Notebook: computed redesign of an antibody Fv against a gamma-glutamylcyclotransferase family protein

The target was a gamma-glutamylcyclotransferase family protein from Eubacteriales.

Target sequence: MKGKQRLYIAYGSNLNLEQMAFRCPTAKVVGKSELKDYELLFRGGRRGAVATVEPKAGSTVPILVWEIQKKDEALLDLYEGYPNFYDKQMLEIELDGKIVPAMVYVMTPGHSFGIPS

Starting antibody Fv, numbered sequentially along each chain: VH: QVQLVQSGAEVKKPGSSVKVSCKASGGTFGSYAVSWVRQAPGQGLEWMGWILVDYDVANYAQKFQGRVIITADESSNTAYMELNSLKSEDTAVYYCAKISNSSEYVEVGDNDFFLSIWGQGTMVTVSS VL: DIVLTQTPLSLPVSLGDQASISCRSSQSHLKLRILIFPHWYLQKPGQSPKLLIYKDSERESGVPDRFSGSGSGTDFTLKISRVEAEDLGVYFCSQLGRGLRFTFGAGTKLELK

The predicted pose of the binder on its target:
């Protein structure tokens, strides 16, 4: 099975390589980068806070960029609770001196600010 | 309440194919996934694959890769499993099952996935 | 892929006995603390399997509290505090593997002595 490849942005606890290899065995690491003018926050529901990113001028978030197939994205959508818990955005990031589009999960509105559990 | 109703028993010759249907009754599959599991007589459960209906994306167990095709028709609320090049060792009861996510029970995303609702099973007998 | 080893393969009991069924995984999932848990299914004679336990120790709706799941690392246990006639059948443990793949143990037949 082969679909068109897409770049995926991992941040926070999703930087765990073992977890990503478990969820999406066909995904490949492309490289490290940063998400400029974003900050890492923790928000969530009743059982604790999980990571998200929100715009904030002057801040950066360390990221890991993955190359994923359509099948990998479908699996990620299940694990991330898309579209109810996380939504998807396409952002431009710098990778190896080039500006490229990449997909990122961003928590849907209305979740409380919290502390990582 | 959702029930999964499968097509009736089939007797097949080696080298032929079988296509088993699985229809959700009293509801829909939801937006998640349908899994297929088989059980040879007197044996355990063997996972064959699943389909993510909304994505039209299927994944197969390595053992069945190249012989199994799992599809779905959203308009009829029905999933299908087709097994080709049948052998006598394919004689089994074939089950469909709905994959549920634990987040459907709890608001926050500790995701666990399990086979929550099973069809009644379809006996497929392969004999010469 | 993950191999699940159930013991015993056959468990003769009298009604009212406590029963204990073991499942050992070839791989630990503790490092994936939010993702992967063992599951338990019961298949009664002539019926489809039914989910008993998910998310380590959570009982599915309608499952009596005499069923309890526990374990850590690679070792998991299903206990029945007082076996009833309706509990007879084959118990399967299951675990998610890579890419949302399912694996089942070989089963444990709970049967009358």
């Amino acid at each position: 099975m082969k679909g068109k490849q897409r770049l995926y942005i991992a941040y926070g606890s999703n930087l765990n390589l073992e977890q990503m290899a478990f969820r999406c065995p066909t995904a490949k690491v492309v490289g490290k980068s940063e998400l400029k003018d974003y900050e890492l926050l923790f928000r969530g529901g009743r059982r604790g806070a999980v990571a998200t990113v929100e715009p904030k001028a002057g801040s950066t978030v360390p990221i890991l960029v993955w190359e994923i197939q359509k099948k990998d994205e479908a699996l990620l959508d299940l694990y991330e609770g898309y579209p109810n818990f996380y939504d998807k955005q396409m952002l431009e990031i710098e990778l190896d001196g080039k500006i490229v589009p990449a997909m990122v999960y961003v928590m849907t509105p209305g979740h409380s600010f919290g502390i990582p559990s | 309440q959702v029930q999964l109703v499968q097509s009736g028993a089939e007797v097949k010759k080696p080298g032929s194919s079988v296509k088993v249907s699985c229809k959700a009754s009293g509801g829909t599959f939801g937006s998640y996934a349908v899994s297929w599991v088989r059980q040879a007589p007197g044996q355990g459960l063997e996972w064959m694959g699943w389909i993510l209906v909304d994505y039209d994306v299927a994944n197969y167990a390595q053992k069945f890769q190249g012989r199994v095709i799992i599809t779905a028709d959203e308009s009829s609320n029905t999933a299908y499993m087709e097994l080709n090049s049948l052998k006598s060792e394919d004689t089994a009861v074939y089950y469909c099952a709905k994959i549920s996510n634990s987040s459907e029970y709890v608001e926050v995303g500790d995701n666990d996935f399990f086979l929550s609702i099973w069809g009644q099973g379809t006996m497929v007998t392969v004999s010469s | 892929d993950i191999v699940l080893t159930q013991t015993p393969l056959s468990l003769p009991v009298s009604l009212g006995d406590q029963a204990s069924i073991s499942c050992r995984s070839s791989q630990s999932h503790l490092k994936l603390r939010i993702l992967i848990f063992p599951h338990w299914y019961l298949q009664k004679p002539g019926q489809s399997p039914k989910l008993l336990i998910y998310k380590d120790s959570e009982r599915e709706s309608g499952v009596p509290d005499r069923f309890s799941g526990s374990g850590s690392g690679t070792d998991f246990t299903l206990k029945i505090s007082r076996v009833e006639a309706e509990d007879l059948g084959v118990y399967f443990c299951s675990q998610l593997g890579r890419g949302l793949r399912f694996t089942f143990g070989a089963g444990t037949k709970l049967e009358l002595k």

Nothing here was measured in an assay; the structures and every effect on binding were predicted by a model.

1. Design 1 combined heavy-chain Y55I/V57L, both in CDR-H2, with light-chain G97V in CDR-L3. Variant Y55I/V57L/G97V -> predicted affinity loss against the starting design. Heavy-chain Tyr55 had packed against target Ala74 and Asp77 and hydrogen-bonded to Asp77, while heavy-chain Val57 lay on target Lys70 and Lys71. Light-chain Gly97 made only slight contact with target Phe22. The model did not settle on a trustworthy placement for the variant, so its new contacts could not be read. Isoleucine cannot make tyrosine's side-chain hydrogen bond, which may have contributed. The starting design stayed the current lead.

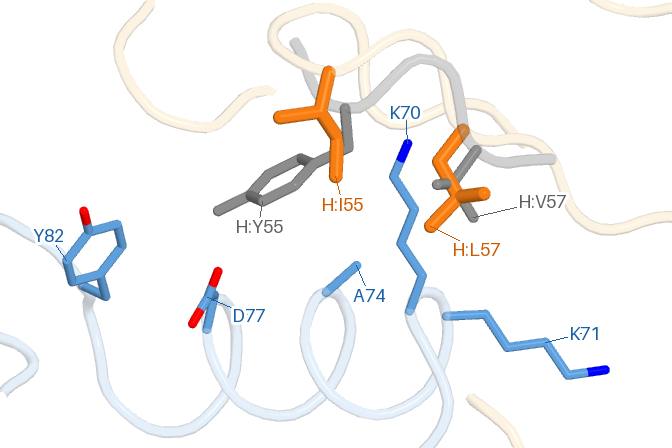
Heavy-chain V57L and Y55I near target Lys70, Lys71, Ala74, Asp77 and Tyr82, with the old side chains gray, the new ones orange and the target's residues blue. Dashes in these pictures mark polar contacts in a single prediction; the description keeps to bonds found in a majority of the models.

2. Design 2 changed the light chain only: I36L in CDR-L1 and R98F/G99P in CDR-L3. I36L/R98F/G99P and predicted binding to the target: direction downward, and by a large margin. Light-chain Ile36 and Arg98 had both packed on target Phe22, and light-chain Gly99 had paired with it, backbone to backbone. Again the variant's placement was too uncertain to show what replaced these contacts. Proline lacks a backbone N–H and stiffens a loop, so G99P may have disturbed that pairing, though three swaps came together. The current lead was unchanged.

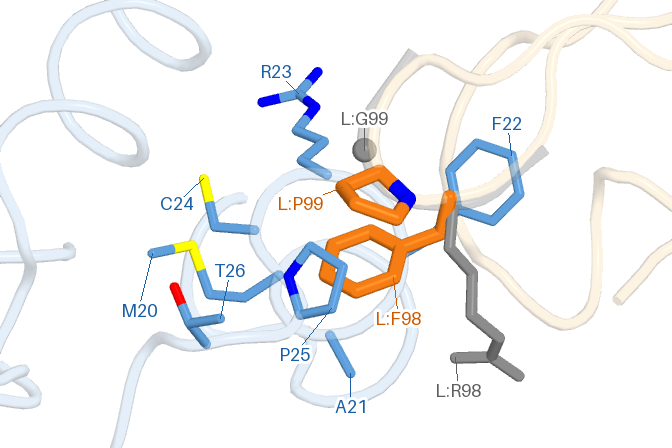
Light-chain R98F and G99P, laid onto the earlier design's pose, near target residues Met20 to Thr26, including Phe22.

3. Design 3 took heavy-chain S31N in CDR-H1, L52Y in CDR-H2 and E107D in CDR-H3. With S31N/L52Y/E107D swapped in, the binder ended up a stronger binder by prediction. Heavy-chain Ser31 had made no lasting contact; Asn31 packed on target Pro83. Tyr52 kept Leu52's place against target Ala74 and Leu78. Glu107 had formed a salt bridge with target Arg46, whereas Asp107 packed on target Gly45 and hydrogen-bonded to the backbone of Arg46 and Arg47. The unchanged heavy-chain Tyr55 also gained contacts with target Lys70, Glu73 and Lys88. Tyrosine's larger aromatic surface may have helped at position 52, but the gain could not be divided among the swaps. This design became the current lead.

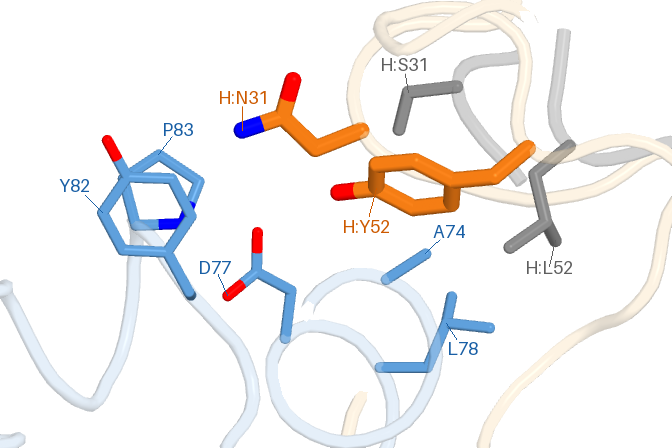
Heavy-chain L52Y and S31N near target Ala74, Asp77, Leu78, Tyr82 and Pro83.

4. Design 4 joined heavy-chain Y32L in CDR-H1 to light-chain R33H in CDR-L1 and R98L in CDR-L3. Summed up in a word, Y32L/R33H/R98L was predicted to be worse, and much worse. Heavy-chain Tyr32 had only brushed target Leu78, and Leu32 lost even that. Light-chain His33 made a faint new contact with target Glu18. Light-chain Arg98 had hydrogen-bonded to the backbone of target Ala21 and packed on Phe22; Leu98 kept only the packing. Heavy-chain Asn31, Trp50 and Tyr52 each gained a contact, so the contacts did not account for so large a fall. The current lead stood.

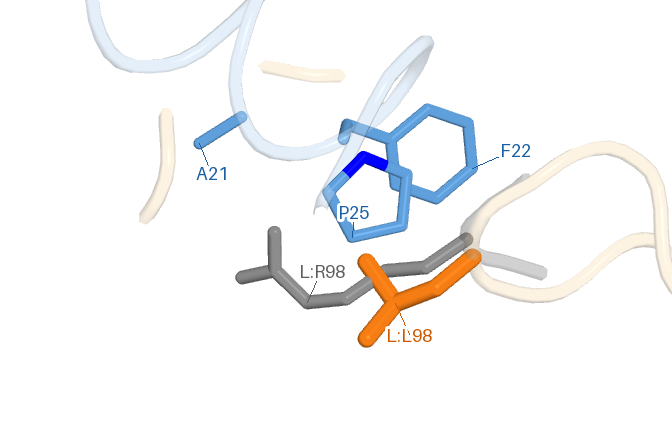
Light-chain R98L near target Ala21, Phe22 and Pro25.

5. Design 5 was a single swap, light-chain R98P in CDR-L3. Introducing R98P into the binder raised its predicted affinity for the target. Light-chain Arg98 had hydrogen-bonded to the backbone of target Ala21 and packed on Phe22; Pro98 gave up the hydrogen bond and kept the packing. Proline's rigidity may have held the loop in a suitable shape, which would have outweighed the lost bond. With nothing else changed, the gain belonged to this swap, and the design became the current lead.

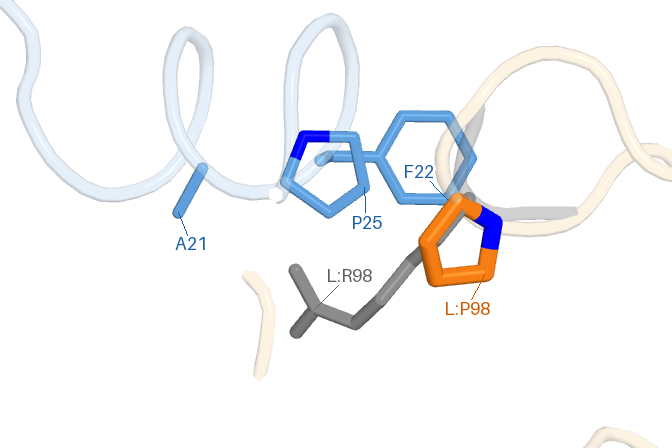
Light-chain R98P near target Ala21, Phe22 and Pro25.

6. Design 6 combined heavy-chain N111P in CDR-H3 with light-chain L96S/P98K in CDR-L3. The N111P/L96S/P98K variant was predicted to bind the target worse. Heavy-chain Pro111 kept Asn111's packing on target Tyr79 and added Arg23. Light-chain Leu96 had lightly touched target Phe22 and Tyr79, and Ser96 held no steady contact. Light-chain Lys98 still packed on target Phe22 and also reached Pro25. Losing greasy surface at position 96 may have hurt, but the swaps were not separated. The current lead stayed.

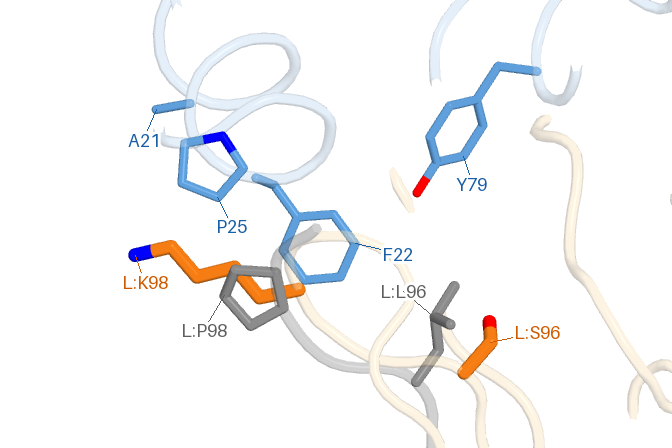
Light-chain P98K and L96S near target Ala21, Phe22, Pro25 and Tyr79.

7. Design 7 paired heavy-chain Y55T in CDR-H2 and V108I in CDR-H3 with light-chain I34L in CDR-L1. Variant Y55T/V108I/I34L -> predicted affinity parity. Heavy-chain Tyr55 had packed on target Lys70, Glu73, Ala74 and Asp77 and hydrogen-bonded to Asp77 and Lys88; Thr55 merely grazed Ala74. The binder's pose shifted, and heavy-chain residue 108 moved from target Phe85 to Val50. Light-chain Leu34 lost Ile34's packing on target Gln19 and Phe22. Heavy-chain Val57 gained target Ala74, which may have offset a little of this, but the contacts did not fully explain the tie. The current lead was kept.

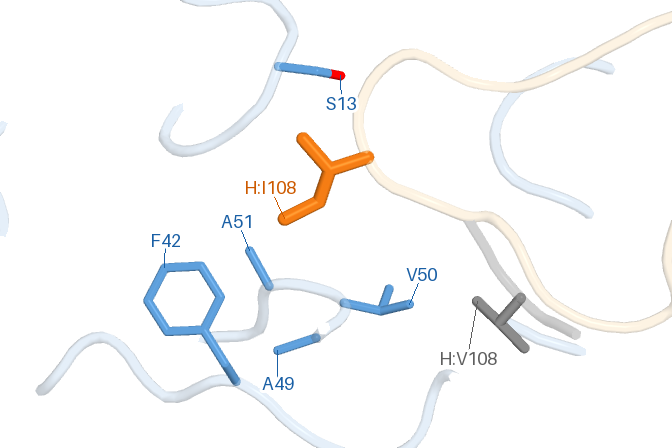
Heavy-chain V108I, with the old binder laid onto the new pose, near target Ser13, Phe42, Ala49, Val50 and Ala51.

8. Design 8 placed D107S/V108W in heavy-chain CDR-H3 and R33T in light-chain CDR-L1. D107S/V108W/R33T and predicted binding to the target: no clear direction. Heavy-chain Asp107 had packed on target Arg47, which Ser107 scarcely met. Heavy-chain Trp108 stayed on target Phe85, as Val108 had. Light-chain Thr33 packed on and hydrogen-bonded to target Asn16, where Arg33 had made only weak contact. That new polar contact may have balanced the weaker one at Arg47. The current lead did not change.

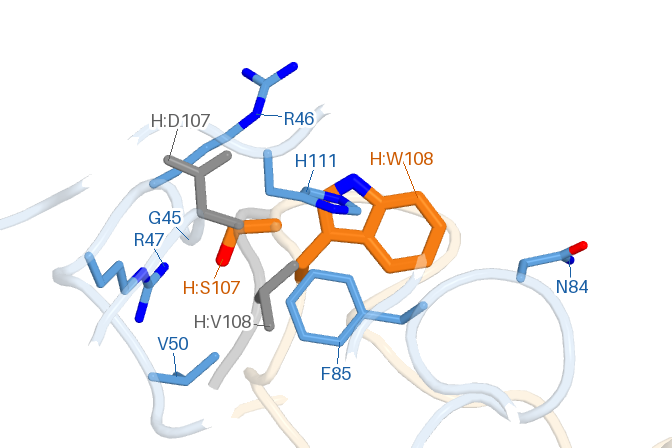
Heavy-chain V108W and D107S near target residues including Arg46, Arg47, Val50 and Phe85.

9. Design 9 used D107L/N111Y in heavy-chain CDR-H3 and L100F in light-chain CDR-L3. With D107L/N111Y/L100F swapped in, the binder ended up a far weaker binder by prediction. Heavy-chain Leu107 left target Arg47 for Val50. Heavy-chain Tyr111 packed on target Tyr79, as Asn111 had. Light-chain Phe100 kept target Leu75 and Tyr79 and added Leu78. Heavy-chain Asn101, itself unchanged, lost its hydrogen bond to the backbone of target Leu78. All three new side chains were bulkier, and crowding may have cost more than the added packing returned. The current lead held.

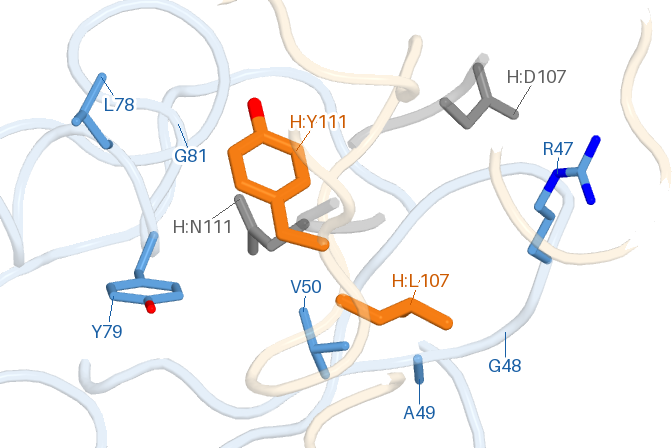
Heavy-chain D107L and N111Y, with the old binder laid onto the new pose, near target residues including Arg47, Val50, Leu78 and Tyr79.

10. Design 10 made one swap, heavy-chain V108F in CDR-H3. Summed up in a word, V108F was predicted to be neutral. Both Val108 and Phe108 packed on target Phe85, and heavy-chain Asp110 gained a salt bridge with target Arg47. Since valine already covered the same target residue, the larger aromatic ring may have added little; why the new salt bridge brought no visible benefit was unclear. The current lead remained.

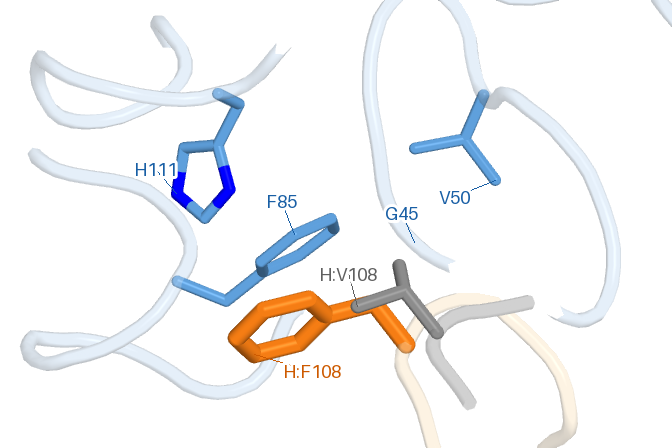
Heavy-chain V108F near target Gly45, Val50, Phe85 and His111.

11. Design 11 joined heavy-chain Y55L in CDR-H2 and V106G in CDR-H3 to light-chain I34V in CDR-L1. Introducing Y55L/V106G/I34V kept the binder's predicted affinity for the target. Heavy-chain Leu55 still packed on target Glu73 and Ala74, and its backbone hydrogen-bonded to Lys70, but Tyr55's bonds to Asp77 and Lys88 were gone. Heavy-chain Gly106, like Val106, made only marginal contact. Light-chain Val34 kept target Gln19 and lost Phe22, which light-chain His29 now covered. These small replacements may have balanced the losses. The current lead was retained.

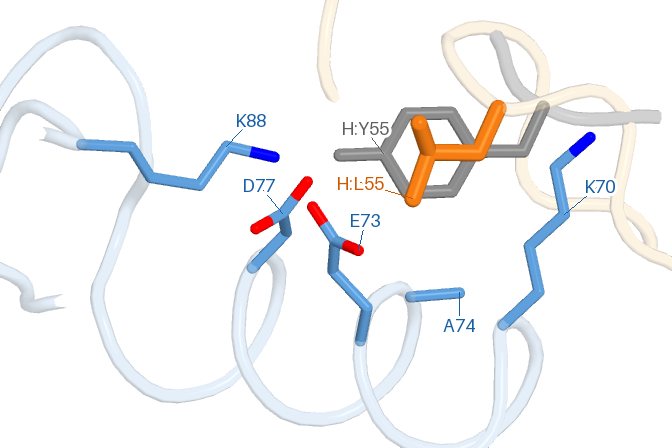
Heavy-chain Y55L near target Lys70, Glu73, Ala74, Asp77 and Lys88.

12. Design 12 combined heavy-chain Y52G in CDR-H2 and F113N in CDR-H3 with light-chain I36L in CDR-L1. The Y52G/F113N/I36L variant was predicted to bind the target worse. Heavy-chain Tyr52 had packed on target Ala74 and Leu78 and hydrogen-bonded to Asp77; Gly52 held nothing steadily. Heavy-chain Phe113 had packed on target Leu78 and Tyr79, whereas Asn113 hydrogen-bonded to the backbone of Leu78. Light-chain Leu36 stayed on target Phe22. Heavy-chain Trp50 picked up target Ala74 and Leu78, but this probably did not replace two lost aromatic side chains. The current lead stayed in place.

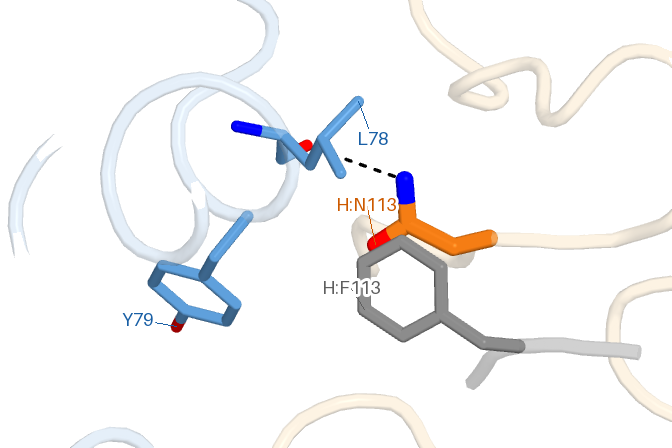
Heavy-chain F113N near target Leu78 and Tyr79.

13. Design 13 changed only the heavy chain: V34I in CDR-H1 and N111P/F113L in CDR-H3. Variant V34I/N111P/F113L -> predicted affinity gain. Neither Val34 nor Ile34 held a steady target contact. Pro111 kept Asn111's packing on target Tyr79, and Leu113 kept Phe113's packing on Leu78 and Tyr79. Elsewhere, heavy-chain Asn101 hydrogen-bonded to the backbone of target Tyr79, heavy-chain Ser103 packed on Phe85, and light-chain Leu30 packed on Phe22. Leucine's smaller greasy side chain may have fitted well at position 113, but no single swap could be credited. This design became the current lead.

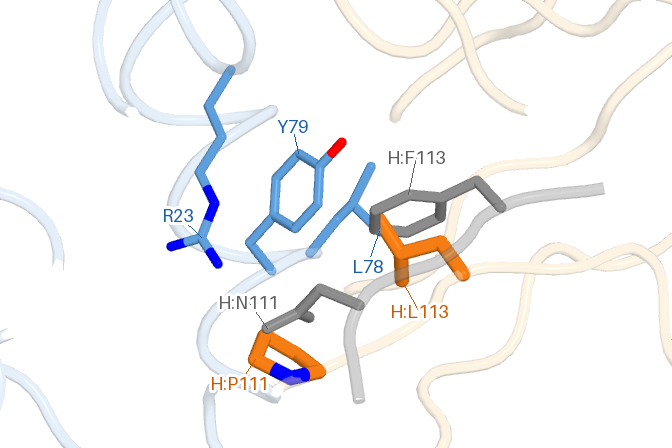
Heavy-chain F113L and N111P near target Arg23, Leu78 and Tyr79.

14. Design 14 stayed in the heavy chain, with Y55E in CDR-H2 and V108F/G109E in CDR-H3. Y55E/V108F/G109E and predicted binding to the target: no clear direction. Glu55 only skimmed target Lys70, losing Tyr55's wide packing and its bonds to Glu73, Asp77 and Lys88. Phe108 packed on target Val50, Phe85 and Phe113, where Val108 had made slight contact. Glu109, like Gly109, sat loosely near Val50. The aromatic packing from Phe108 may have made up for the loss at position 55. The current lead was not replaced.

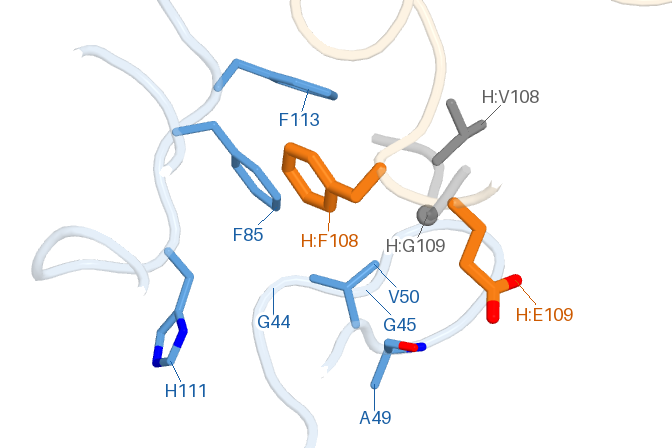
Heavy-chain V108F and G109E near target residues including Val50, Phe85 and Phe113.

15. Design 15 was a single light-chain swap, E58N in CDR-L2. With E58N in place, the binder ended up a weaker binder by prediction. Light-chain Glu58 had formed a salt bridge with target Arg47; Asn58 kept a hydrogen bond to it. Asparagine carries no charge, so the weaker attraction to the positive arginine probably explained the loss. Light-chain Leu30 also lost target Phe22, though light-chain Leu32 gained it. The current lead kept Glu58.

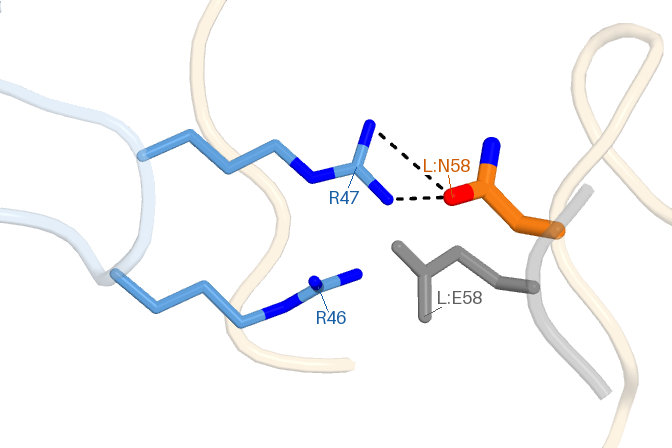
Light-chain E58N near target Arg46 and Arg47.

16. Design 16 tested heavy-chain Y55E in CDR-H2 alone. Summed up in a word, Y55E was predicted to be neutral. Glu55 again made little more than a passing contact with target Lys70, in place of Tyr55's packing on Lys70, Glu73, Ala74 and Asp77 and its three hydrogen bonds. Heavy-chain Val57 gained target Ala74, and the backbone of light-chain Arg33 hydrogen-bonded to Asn16, while light-chain Leu30 lost Phe22. The contacts suggested a cost that the prediction did not show. The current lead stood.

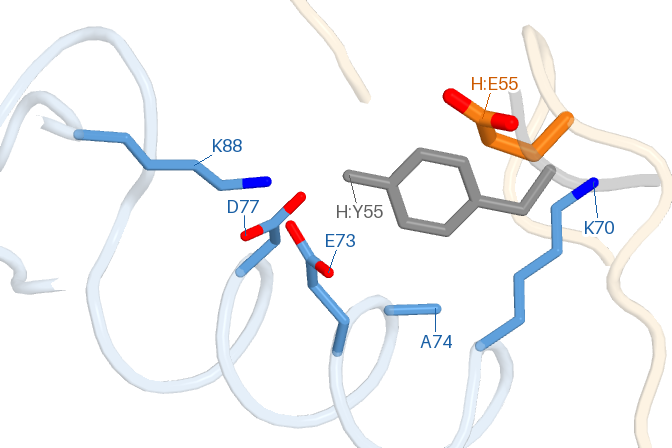
Heavy-chain Y55E near target Lys70, Glu73, Ala74, Asp77 and Lys88.

The best design overall was design 13. It carried heavy-chain S31N/V34I/L52Y/E107D/N111P/F113L and light-chain R98P, and was predicted to bind far better than the starting design.

Final design: VH: QVQLVQSGAEVKKPGSSVKVSCKASGGTFGNYAISWVRQAPGQGLEWMGWIYVDYDVANYAQKFQGRVIITADESSNTAYMELNSLKSEDTAVYYCAKISNSSEYVDVGDPDLFLSIWGQGTMVTVSS VL: DIVLTQTPLSLPVSLGDQASISCRSSQSHLKLRILIFPHWYLQKPGQSPKLLIYKDSERESGVPDRFSGSGSGTDFTLKISRVEAEDLGVYFCSQLGPGLRFTFGAGTKLELK

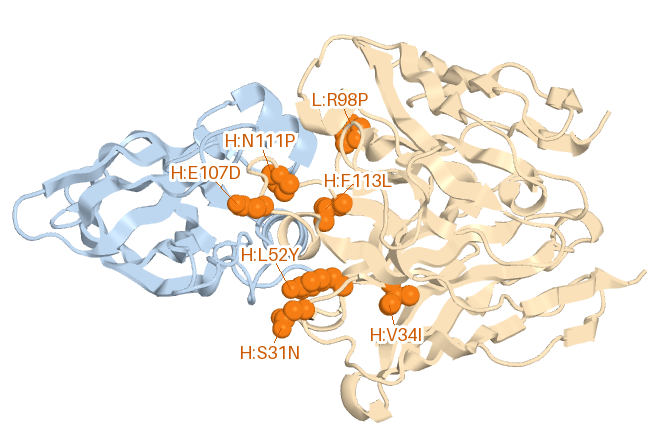
The whole final complex, with the target pale blue, the binder pale orange and the side chains that differ from the start as orange spheres.

What this target wants from a binder

The predictions favored a greasy heavy-chain surface over target Leu75, Leu78 and Tyr79. Trp50 supplied part of it. Position 52 seemed to suit tyrosine and position 113 leucine, while glycine and asparagine there appeared together in a weaker design. Proline at 111 was less certain, having featured in both a losing and a winning combination.

On the light chain, the clearest lessons came from single swaps. Position 98 favored proline, beside target Phe22, and position 58 favored a negatively charged glutamate facing target Arg47. Gly99 paired with the backbone of Phe22 and was probably best left alone.

Heavy-chain position 55 was more forgiving than its many contacts implied: glutamate alone matched tyrosine. Position 108 likewise accepted phenylalanine in place of valine without gain. The predictions advised against neutralizing Glu58 and, more tentatively, against stripping greasy side chains from the Leu78 patch or adding bulk at heavy-chain 107 and 111 and light-chain 100 all at once.